# Mutating a nanobody against phosphopantetheine adenylyltransferase

The target is phosphopantetheine adenylyltransferase from Clostridia.

Target sequence: MKKAVFAGSFDPFTIGHMDVLRRAAALFDEVHVGVLVNPEKHPLFSPEERCAMIRSAVRKAGIDNAPVSVFSGLLVDFARLAGAAYNVRGLRNGVDFDYEYSMEYFNRRLSPELETVYLASDPAHVHISSSAVRMLMASGADISGLVPDQICKIIAERVRSDEQ

Starting nanobody, numbered sequentially rather than by an antibody scheme: QVQLVESGGGLVQAGGSLRLSCAASGFPVSIRPMAWYRQAPGKQRELVAAILTDGTTAYADFVKGRFTISRGNAKNTVYLQMNSLSVEDTAVYYCATEEDGFNDWRTSYWGQGTQVTVSS

The predicted pose of the binder on its target:
């Protein structure tokens, strides 16, 4: 059984993340999605909200081999707890690669049994990031087409509720 | 290493203009969303303007068409042109970017800030 992890803050999860997750779910028997709890950051959405959003999008997409949970601490420890030998990372550009390669160096020293697999972003998604979505949300701009439709609906409902 | 250095702040009379610059090193400004934030004394830091990698711009409501964010790729610099300034615009202005890496690990980078003071 080949298990992978796909981990990050995902605040929020984007169509770029969804594309990579779908492709990883076709390559591995299971892809455990890890939502990072980082106490040094101020997330837009709680870890529980992010998990619920991702689960909803994954279910709508018909992906049945991608369990979702929160984690804190090191990626390598999350992978061990998931029983995963593979770590899936996406790449939009060479700057992503430089960042991921430096992180892989340290992850490999901490857990030599964990193999990192890179999936290149669809060219149509190279401009999409959670940062861009957060900045658009802060300005009140439309985020349609940047996040999975099910997540977009959840975000829209939350925004309307907070305004009232 | 990522570094952001703001310049162009200063004292200006109400109705005046300033152009802020944010010189970036360690990454091309064309490949990350870039933003200007501000913080007035006793207030929370707030978004002023953002420019996305595809050139899309976004502005806070209080900008009301007075400010323009732009990107000079040859100089690896982000600008904020501020016109029709009022005393309410007095603040420290920060250049910022977020997150390196596809999986959104959310690393924030901030400049040291540049003071803008608008006198009546």
């Amino acid at each position: 059984m080949k298990k992978a992890v796909f981990a990050g803050s995902f605040d929020p999860f984007t169509i770029g993340h969804m594309d990579v997750l779908r492709r990883a779910a076709a390559l591995f028997d299971e892809v455990h999605v890890g939502v990072l709890v980082n106490p040094e950051k101020h997330p837009l959405f709680s870890p529980e909200e992010r998990c619920a959003m991702i689960r909803s999008a994954v279910r709508k997409a018909g992906i049945d081999n991608a369990p979702v949970s929160v984690f804190s601490g090191l990626l390598v420890d999350f992978a061990r707890l998931a029983g995963a030998a593979y770590n899936v990372r996406g790449l939009r550009n060479g700057v992503d690669f430089d960042y991921e390669y430096s992180m892989e160096y340290f992850n490999r020293r901490l857990s030599p049994e964990l193999e990192t697999v890179y999936l290149a972003s669809d060219p149509a998604h190279v401009h999409i990031s959670s940062s861009a979505v957060r900045m658009l949300m802060a300005s009140g701009a439309d985020i349609s087409g940047l996040v999975p439709d099910q997540i977009c609906k959840i975000i829209a409902e939350r925004v309307r509720s907070d305004e009232q | 290493q990522v570094q952001l250095v703001e310049s162009g702040g200063g004292l200006v009379q109400a109705g005046g203009s300033l152009r802020l610059s944010c010189a970036a090193s360690g990454f091309p400004v064309s490949i990350r969303p870039m933003a200007w934030y501000r913080q007035a004394p006793g207030k929370q830091r707030e978004l002023v303007a953002a420019i996305l990698t595809d050139g899309t711009t976004a502005y806070a409501d209080f900008v009301k068409g007075r400010f323009t964010i732009s990107r000079g790729n040859a100089k690896n610099t982000v600008y904020l042109q501020m016109n029709s300034l009022s005393v309410e615009d007095t603040a420290v202005y920060y250049c910022a970017t977020e997150e390196d890496g596809f999986n959104d690990w959310r690393t924030s980078y901030w400049g040291q800030g540049t003071q803008v003071t608008v006198s009546s």

All structures, and all judgments of whether a mutation strengthens, weakens or preserves binding, are computed rather than measured.

Trial 1. P33N, in the binder's CDR1, improves predicted target engagement relative to the starting design. The proline rests against target S131, A132 and M135. Asparagine keeps the contacts with A132 and M135 and forms hydrogen bonds to target S129 and S131. The gain probably comes from giving these serines a polar partner, which a proline ring cannot provide. This design becomes the template, the best so far and the basis for further mutations.

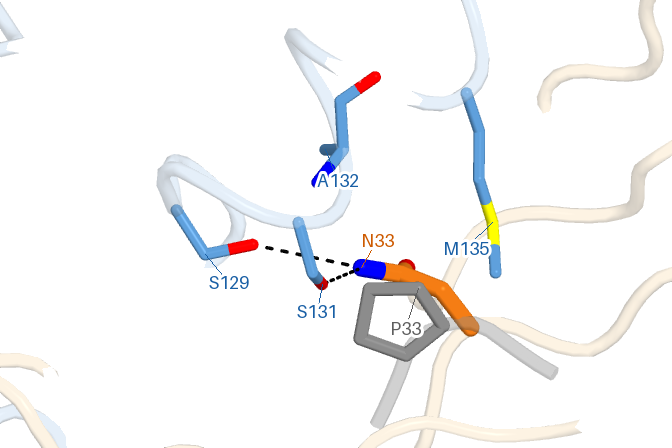
P33N beside target S129, S131, A132 and M135, with the old side chain gray, the new one orange and target residues blue. Each close-up shows one of several predicted models, with close polar atoms joined by dashes; only those that persist from model to model count as bonds in the text.

Trial 2. Together, N103L and W105Y in CDR3 appear neutral for predicted binding. Leucine gives up the asparagine's hydrogen bonds to the backbone of target A7 and G90 but gains nonpolar contact with target F6 and F10. Tyrosine loses the tryptophan's contacts with target L36 and F71 and only grazes the surface. The gains and losses may cancel, and the template is unchanged.

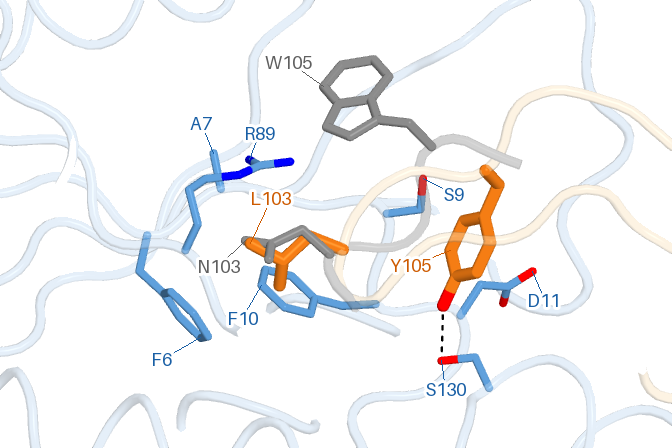
N103L and W105Y with target F6, A7, S9, F10 and R89.

Trial 3. W105Y with R106L renders the modelled binder less sticky toward the target. Position 105 again lets go of target L36 and F71. Binder R106 has a salt bridge to target D11 and a backbone hydrogen bond to target K41, although it also lies near the like charge of target R134. Leucine exchanges all this for contact with target Y99, perhaps too little to cover both losses. Neither mutation is kept.

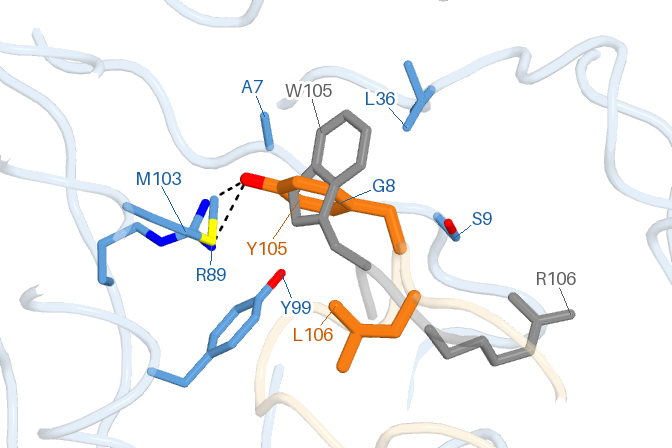
W105Y and R106L with target S9, L36, R89 and Y99.

Trial 4. With D54H in CDR2 and R106D in CDR3, predicted engagement falls far below the template's. Histidine lies against target H127, much as the aspartate does. Binder D106 trades the salt bridge with target D11 for one with target R134, while binder L52 loses touch with target M135. The charge reversal looks reasonable, and the contacts do not explain so large a drop. The template stays.

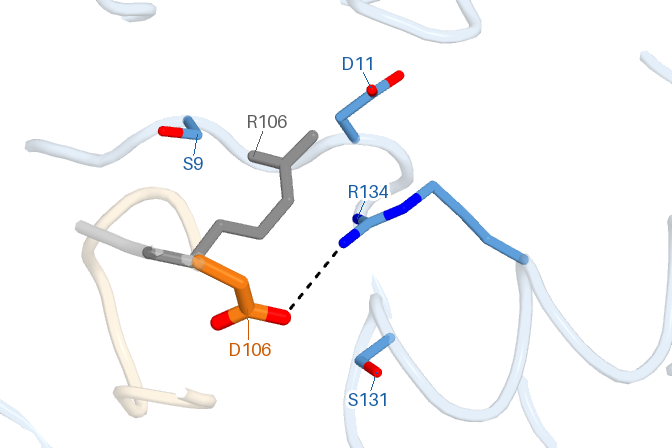
R106D with target S9, D11, S131 and R134.

Trial 5. A58V, in CDR2, appears to compromise computed binding. Alanine only brushes target L136 and S139, whereas valine sits against both, so added contact does not guarantee improvement. The larger side chain may interfere with how the neighboring binder surface settles onto this target helix. The template keeps A58.

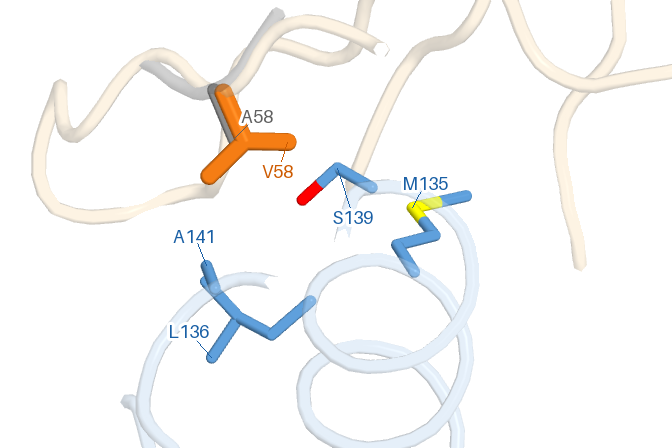
A58V with target M135, L136, S139 and A141.

Trial 6. N33P, Y59R and R106G are predicted to make the binder less sticky. Restoring proline removes the hydrogen bonds to target S129 and S131. Glycine retains the backbone bond to target K41 but cannot form the salt bridge with target D11, and position 59 hardly reaches target S139 with either side chain. Trial 1 suggests that the reversion accounts for some of the loss. All three mutations are dropped.

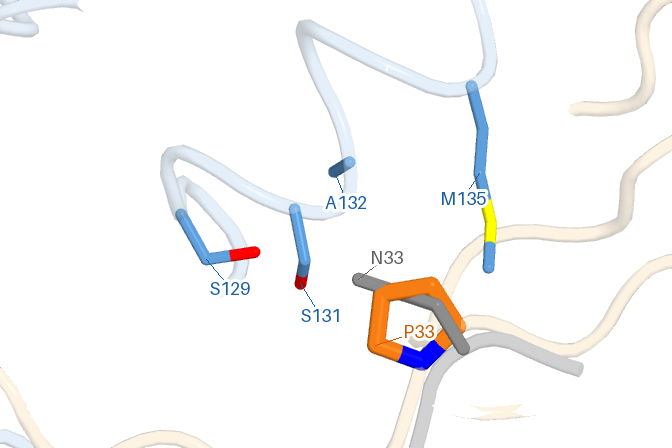
N33P with target S129, S131, A132 and M135.

Trial 7. A35F in CDR1 and D100I in CDR3 sharply reduce predicted engagement. In the template, binder A35 touches target M135, and the backbone of binder D100 hydrogen-bonds to target R92. The mutant cannot be placed reliably on the target, so its contacts are unknown. A phenyl ring may not fit where a methyl group does, or isoleucine may suit its polar surroundings poorly. The template stands.

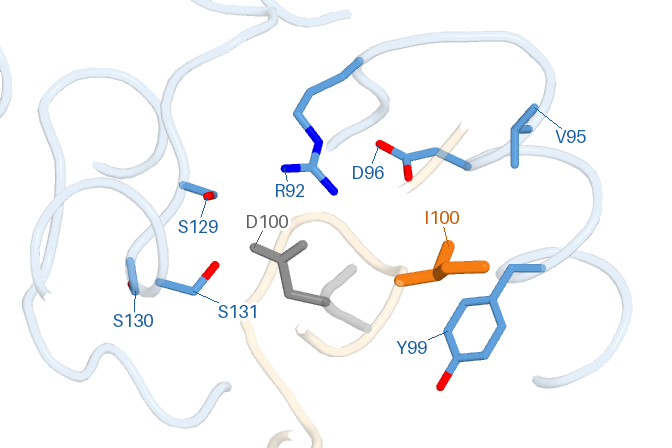
D100I with target R92, V95, Y99, S129 and S131.

Trial 8. F102R, in CDR3, appears to damage predicted binding severely. The phenylalanine nestles among target F6, G16, H17, V20, G90 and R92, and its backbone hydrogen-bonds to H17. With arginine, no trustworthy arrangement of the complex emerges. The likely reason is that a pocket suited to an aromatic ring poorly accommodates a charge that must shed water to enter. F102 is retained.

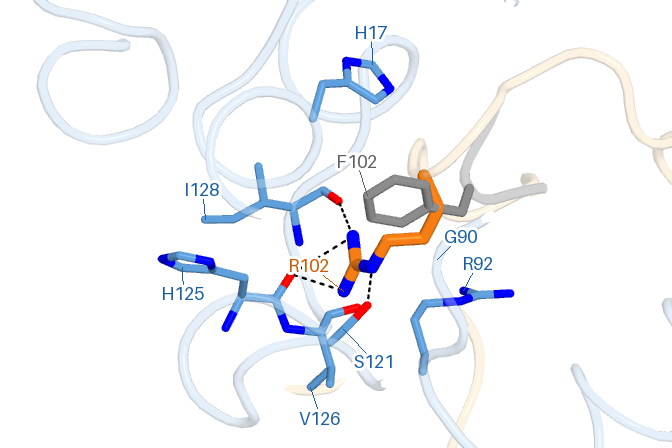
F102R with target H17, G90, R92 and S121.

Trial 9. D100E, N103Q and W105Y, all in CDR3, render the modelled binder stickier. Binder E100 gives up the backbone bond to target R92, but its longer side chain hydrogen-bonds to the backbone of target S131 and forms a salt bridge with target R134. Glutamine keeps the bonds to the backbone of target A7, S9 and G90, adds one to V88, and lies against F6 and F10 as well as R89. It thus combines the asparagine's polar contacts with the packing of the leucine in trial 2. Binder Y105 exchanges target L36 and F71 for contact with K41 and a backbone bond to S9.

The extra reach at positions 100 and 103 plausibly explains the gain, though no mutation is tested alone. All three enter the template, in which binder D104 now pairs with target R89 and binder R106 rests on target Y99.

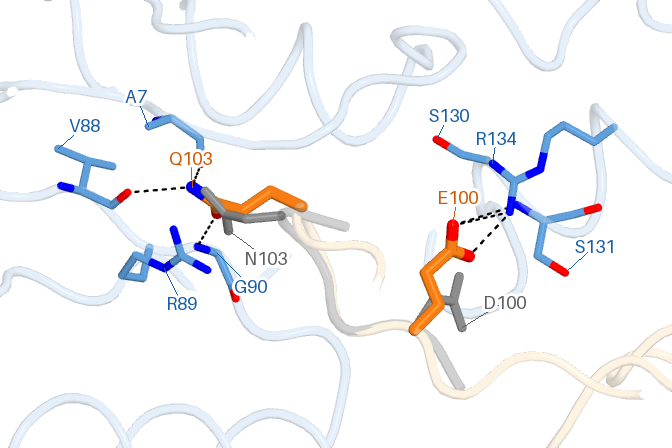
N103Q and D100E with target A7, V88, G90, S131 and R134.

Trial 10. S108F, in CDR3, lowers predicted engagement relative to the new template. Serine only skims target K41, and phenylalanine finds no lasting partner on the target. The contacts say little about the cause, although an exposed hydrophobic ring is generally unfavorable. S108 stays.

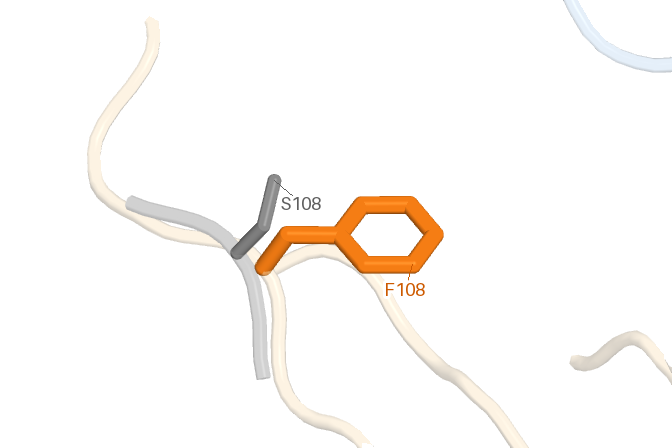
S108F, with no target residue near enough to be drawn.

Trial 11. A35K with E100T appears to weaken computed binding greatly. The mutant has no dependable placement from which to read contacts. Lysine brings length and charge to the spot where alanine meets the nonpolar target M135, and threonine cannot reproduce the glutamate's salt bridge to target R134. Either could be responsible, since these two positions change together, as in trial 7. Neither mutation is carried forward.

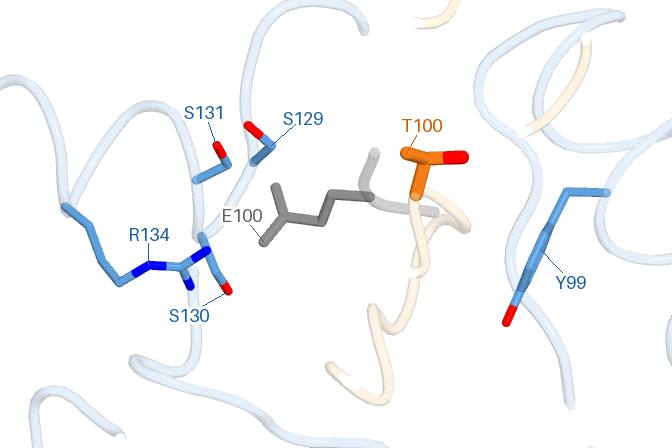
E100T with target Y99, S129, S130, S131 and R134.

Trial 12. A58L, D104N and R106H leave the binder less sticky in the prediction. Leucine reaches target M135 and L136, but binder N33, A35 and L52 each lose a contact with that same helix, which suggests crowding. Asparagine replaces the salt bridge to target R89 with a hydrogen bond and touches target Y99. Histidine leaves Y99 and hydrogen-bonds to target R134 and, through its backbone, K41. The cost cannot be assigned to one mutation, and the template is unchanged.

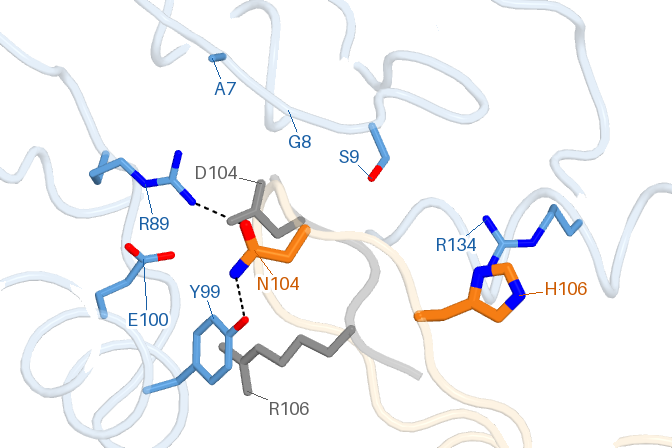
D104N and R106H with target S9, R89, Y99 and R134.

Trial 13. D54G, A58I and E100N cause a large fall in predicted engagement. Glycine nearly loses contact with target H127. Isoleucine presses on target M135 and L136, while binder N33, A35 and L47 lose contacts along the helix, again suggesting that bulk at position 58 displaces its neighbors. Binder N100 regains the backbone bond to target R92 but forfeits the interactions with target S131 and R134. These losses may add up, and none of the mutations is kept.

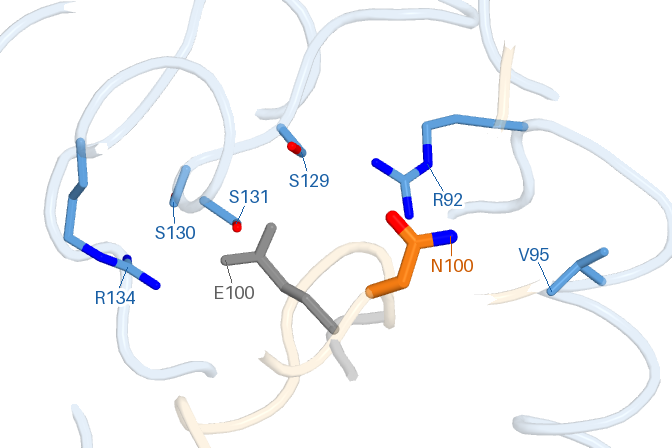
E100N with target R92, V95, S131 and R134.

Trial 14. I31D in CDR1 and G101T in CDR3 appear to boost predicted binding. Aspartate loses the isoleucine's contact with target V95 and has no consistent partner. Threonine preserves the backbone hydrogen bond to target R92 and adds a side chain that leans on target Y99. That contact, perhaps with a stiffer loop, is a plausible source of the gain, but I31D may also contribute. Both mutations join the template.

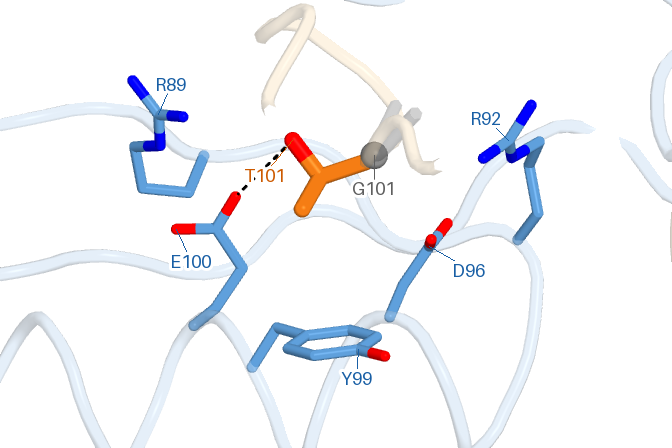
G101T with target R89, R92, D96 and Y99.

Trial 15. N33P, E99R and R106L leave the modelled binder about as sticky as the template. Proline again loses the hydrogen bonds to target S129 and S131, though binder E98 picks one up with S131. Binder position 99 goes from no regular contact to grazing target Y99. Leucine keeps the arginine's contact with that tyrosine and adds a backbone bond to target K41. These small gains may offset the loss of N33, and the template stays.

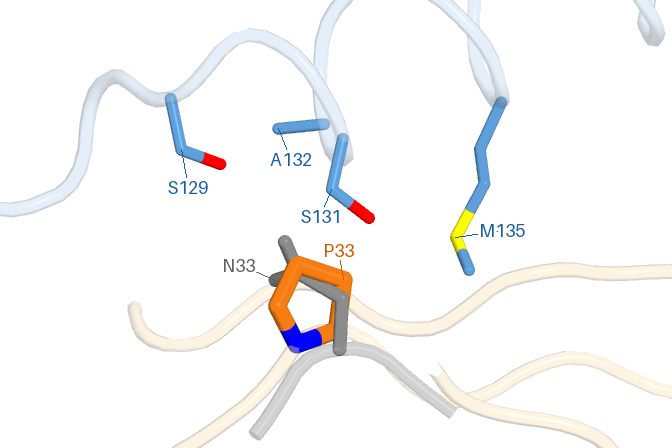
N33P with target S129, S131, A132 and M135.

Trial 16. A50L, A58Q and Y105K reduce predicted engagement relative to the template. Leucine extends the alanine's contact with target M135 to L136, and glutamine reaches target L136 and A141, but binder L52 loses its hold on M135. Lysine gives up the tyrosine's backbone bond to target S9 and finds no stable replacement. Crowding at the helix, the lost bond or both could be responsible. The mutations are discarded.

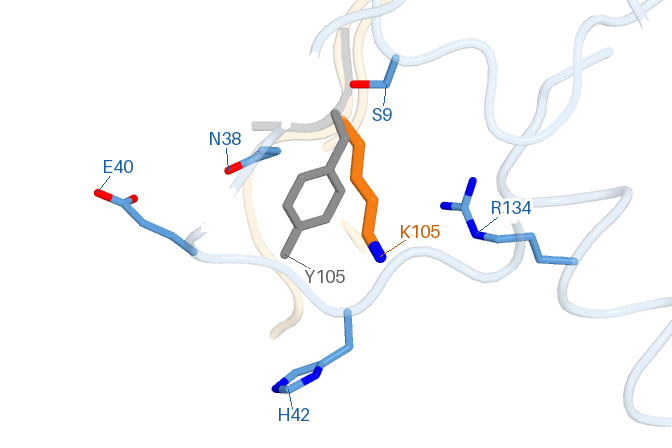
Y105K with target S9, N38, E40, H42 and R134.

The best design overall comes from trial 14 and carries I31D, P33N, D100E, G101T, N103Q and W105Y. It is predicted to bind far better than the starting nanobody, and its interface is modelled with confidence.

Final sequence: QVQLVESGGGLVQAGGSLRLSCAASGFPVSDRNMAWYRQAPGKQRELVAAILTDGTTAYADFVKGRFTISRGNAKNTVYLQMNSLSVEDTAVYYCATEEETFQDYRTSYWGQGTQVTVSS

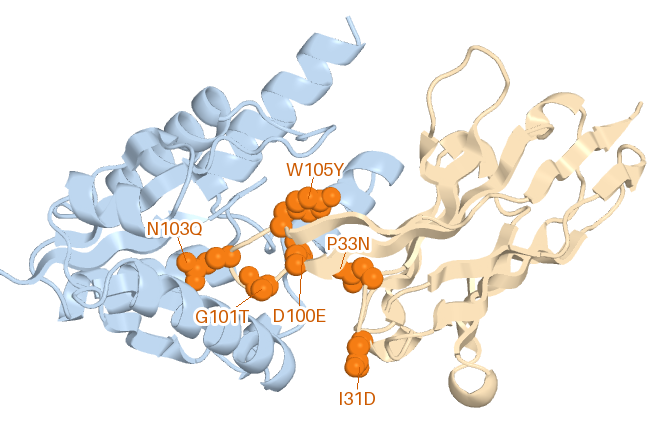
The final complex, with the target pale blue, the binder pale orange and the side chains that differ from the start as orange spheres.

The predictions favor a binder that holds two neighboring parts of this target. At the pocket, CDR3 supplies an aromatic F102 among target F6, H17 and V20, and a long amide, Q103, that both packs and bonds to the target backbone. Around them, the acidic binder residues E98 and E100 pair with target R134, binder D104 pairs with target R89, and binder T101 touches target Y99. Along the target helix containing M135, the predictions favor a polar N33 for target S129 and S131, the nonpolar binder residues L47 and L52, and small side chains at binder positions 35, 50 and 58.

The predictions argue most directly against arginine at binder position 102, phenylalanine at 108 and added bulk at 58, where every larger residue tried belongs to a poorer design. Enlarging A35 or A50 and removing the negative charge at binder position 100 also look unfavorable, although that evidence comes only from combined mutations.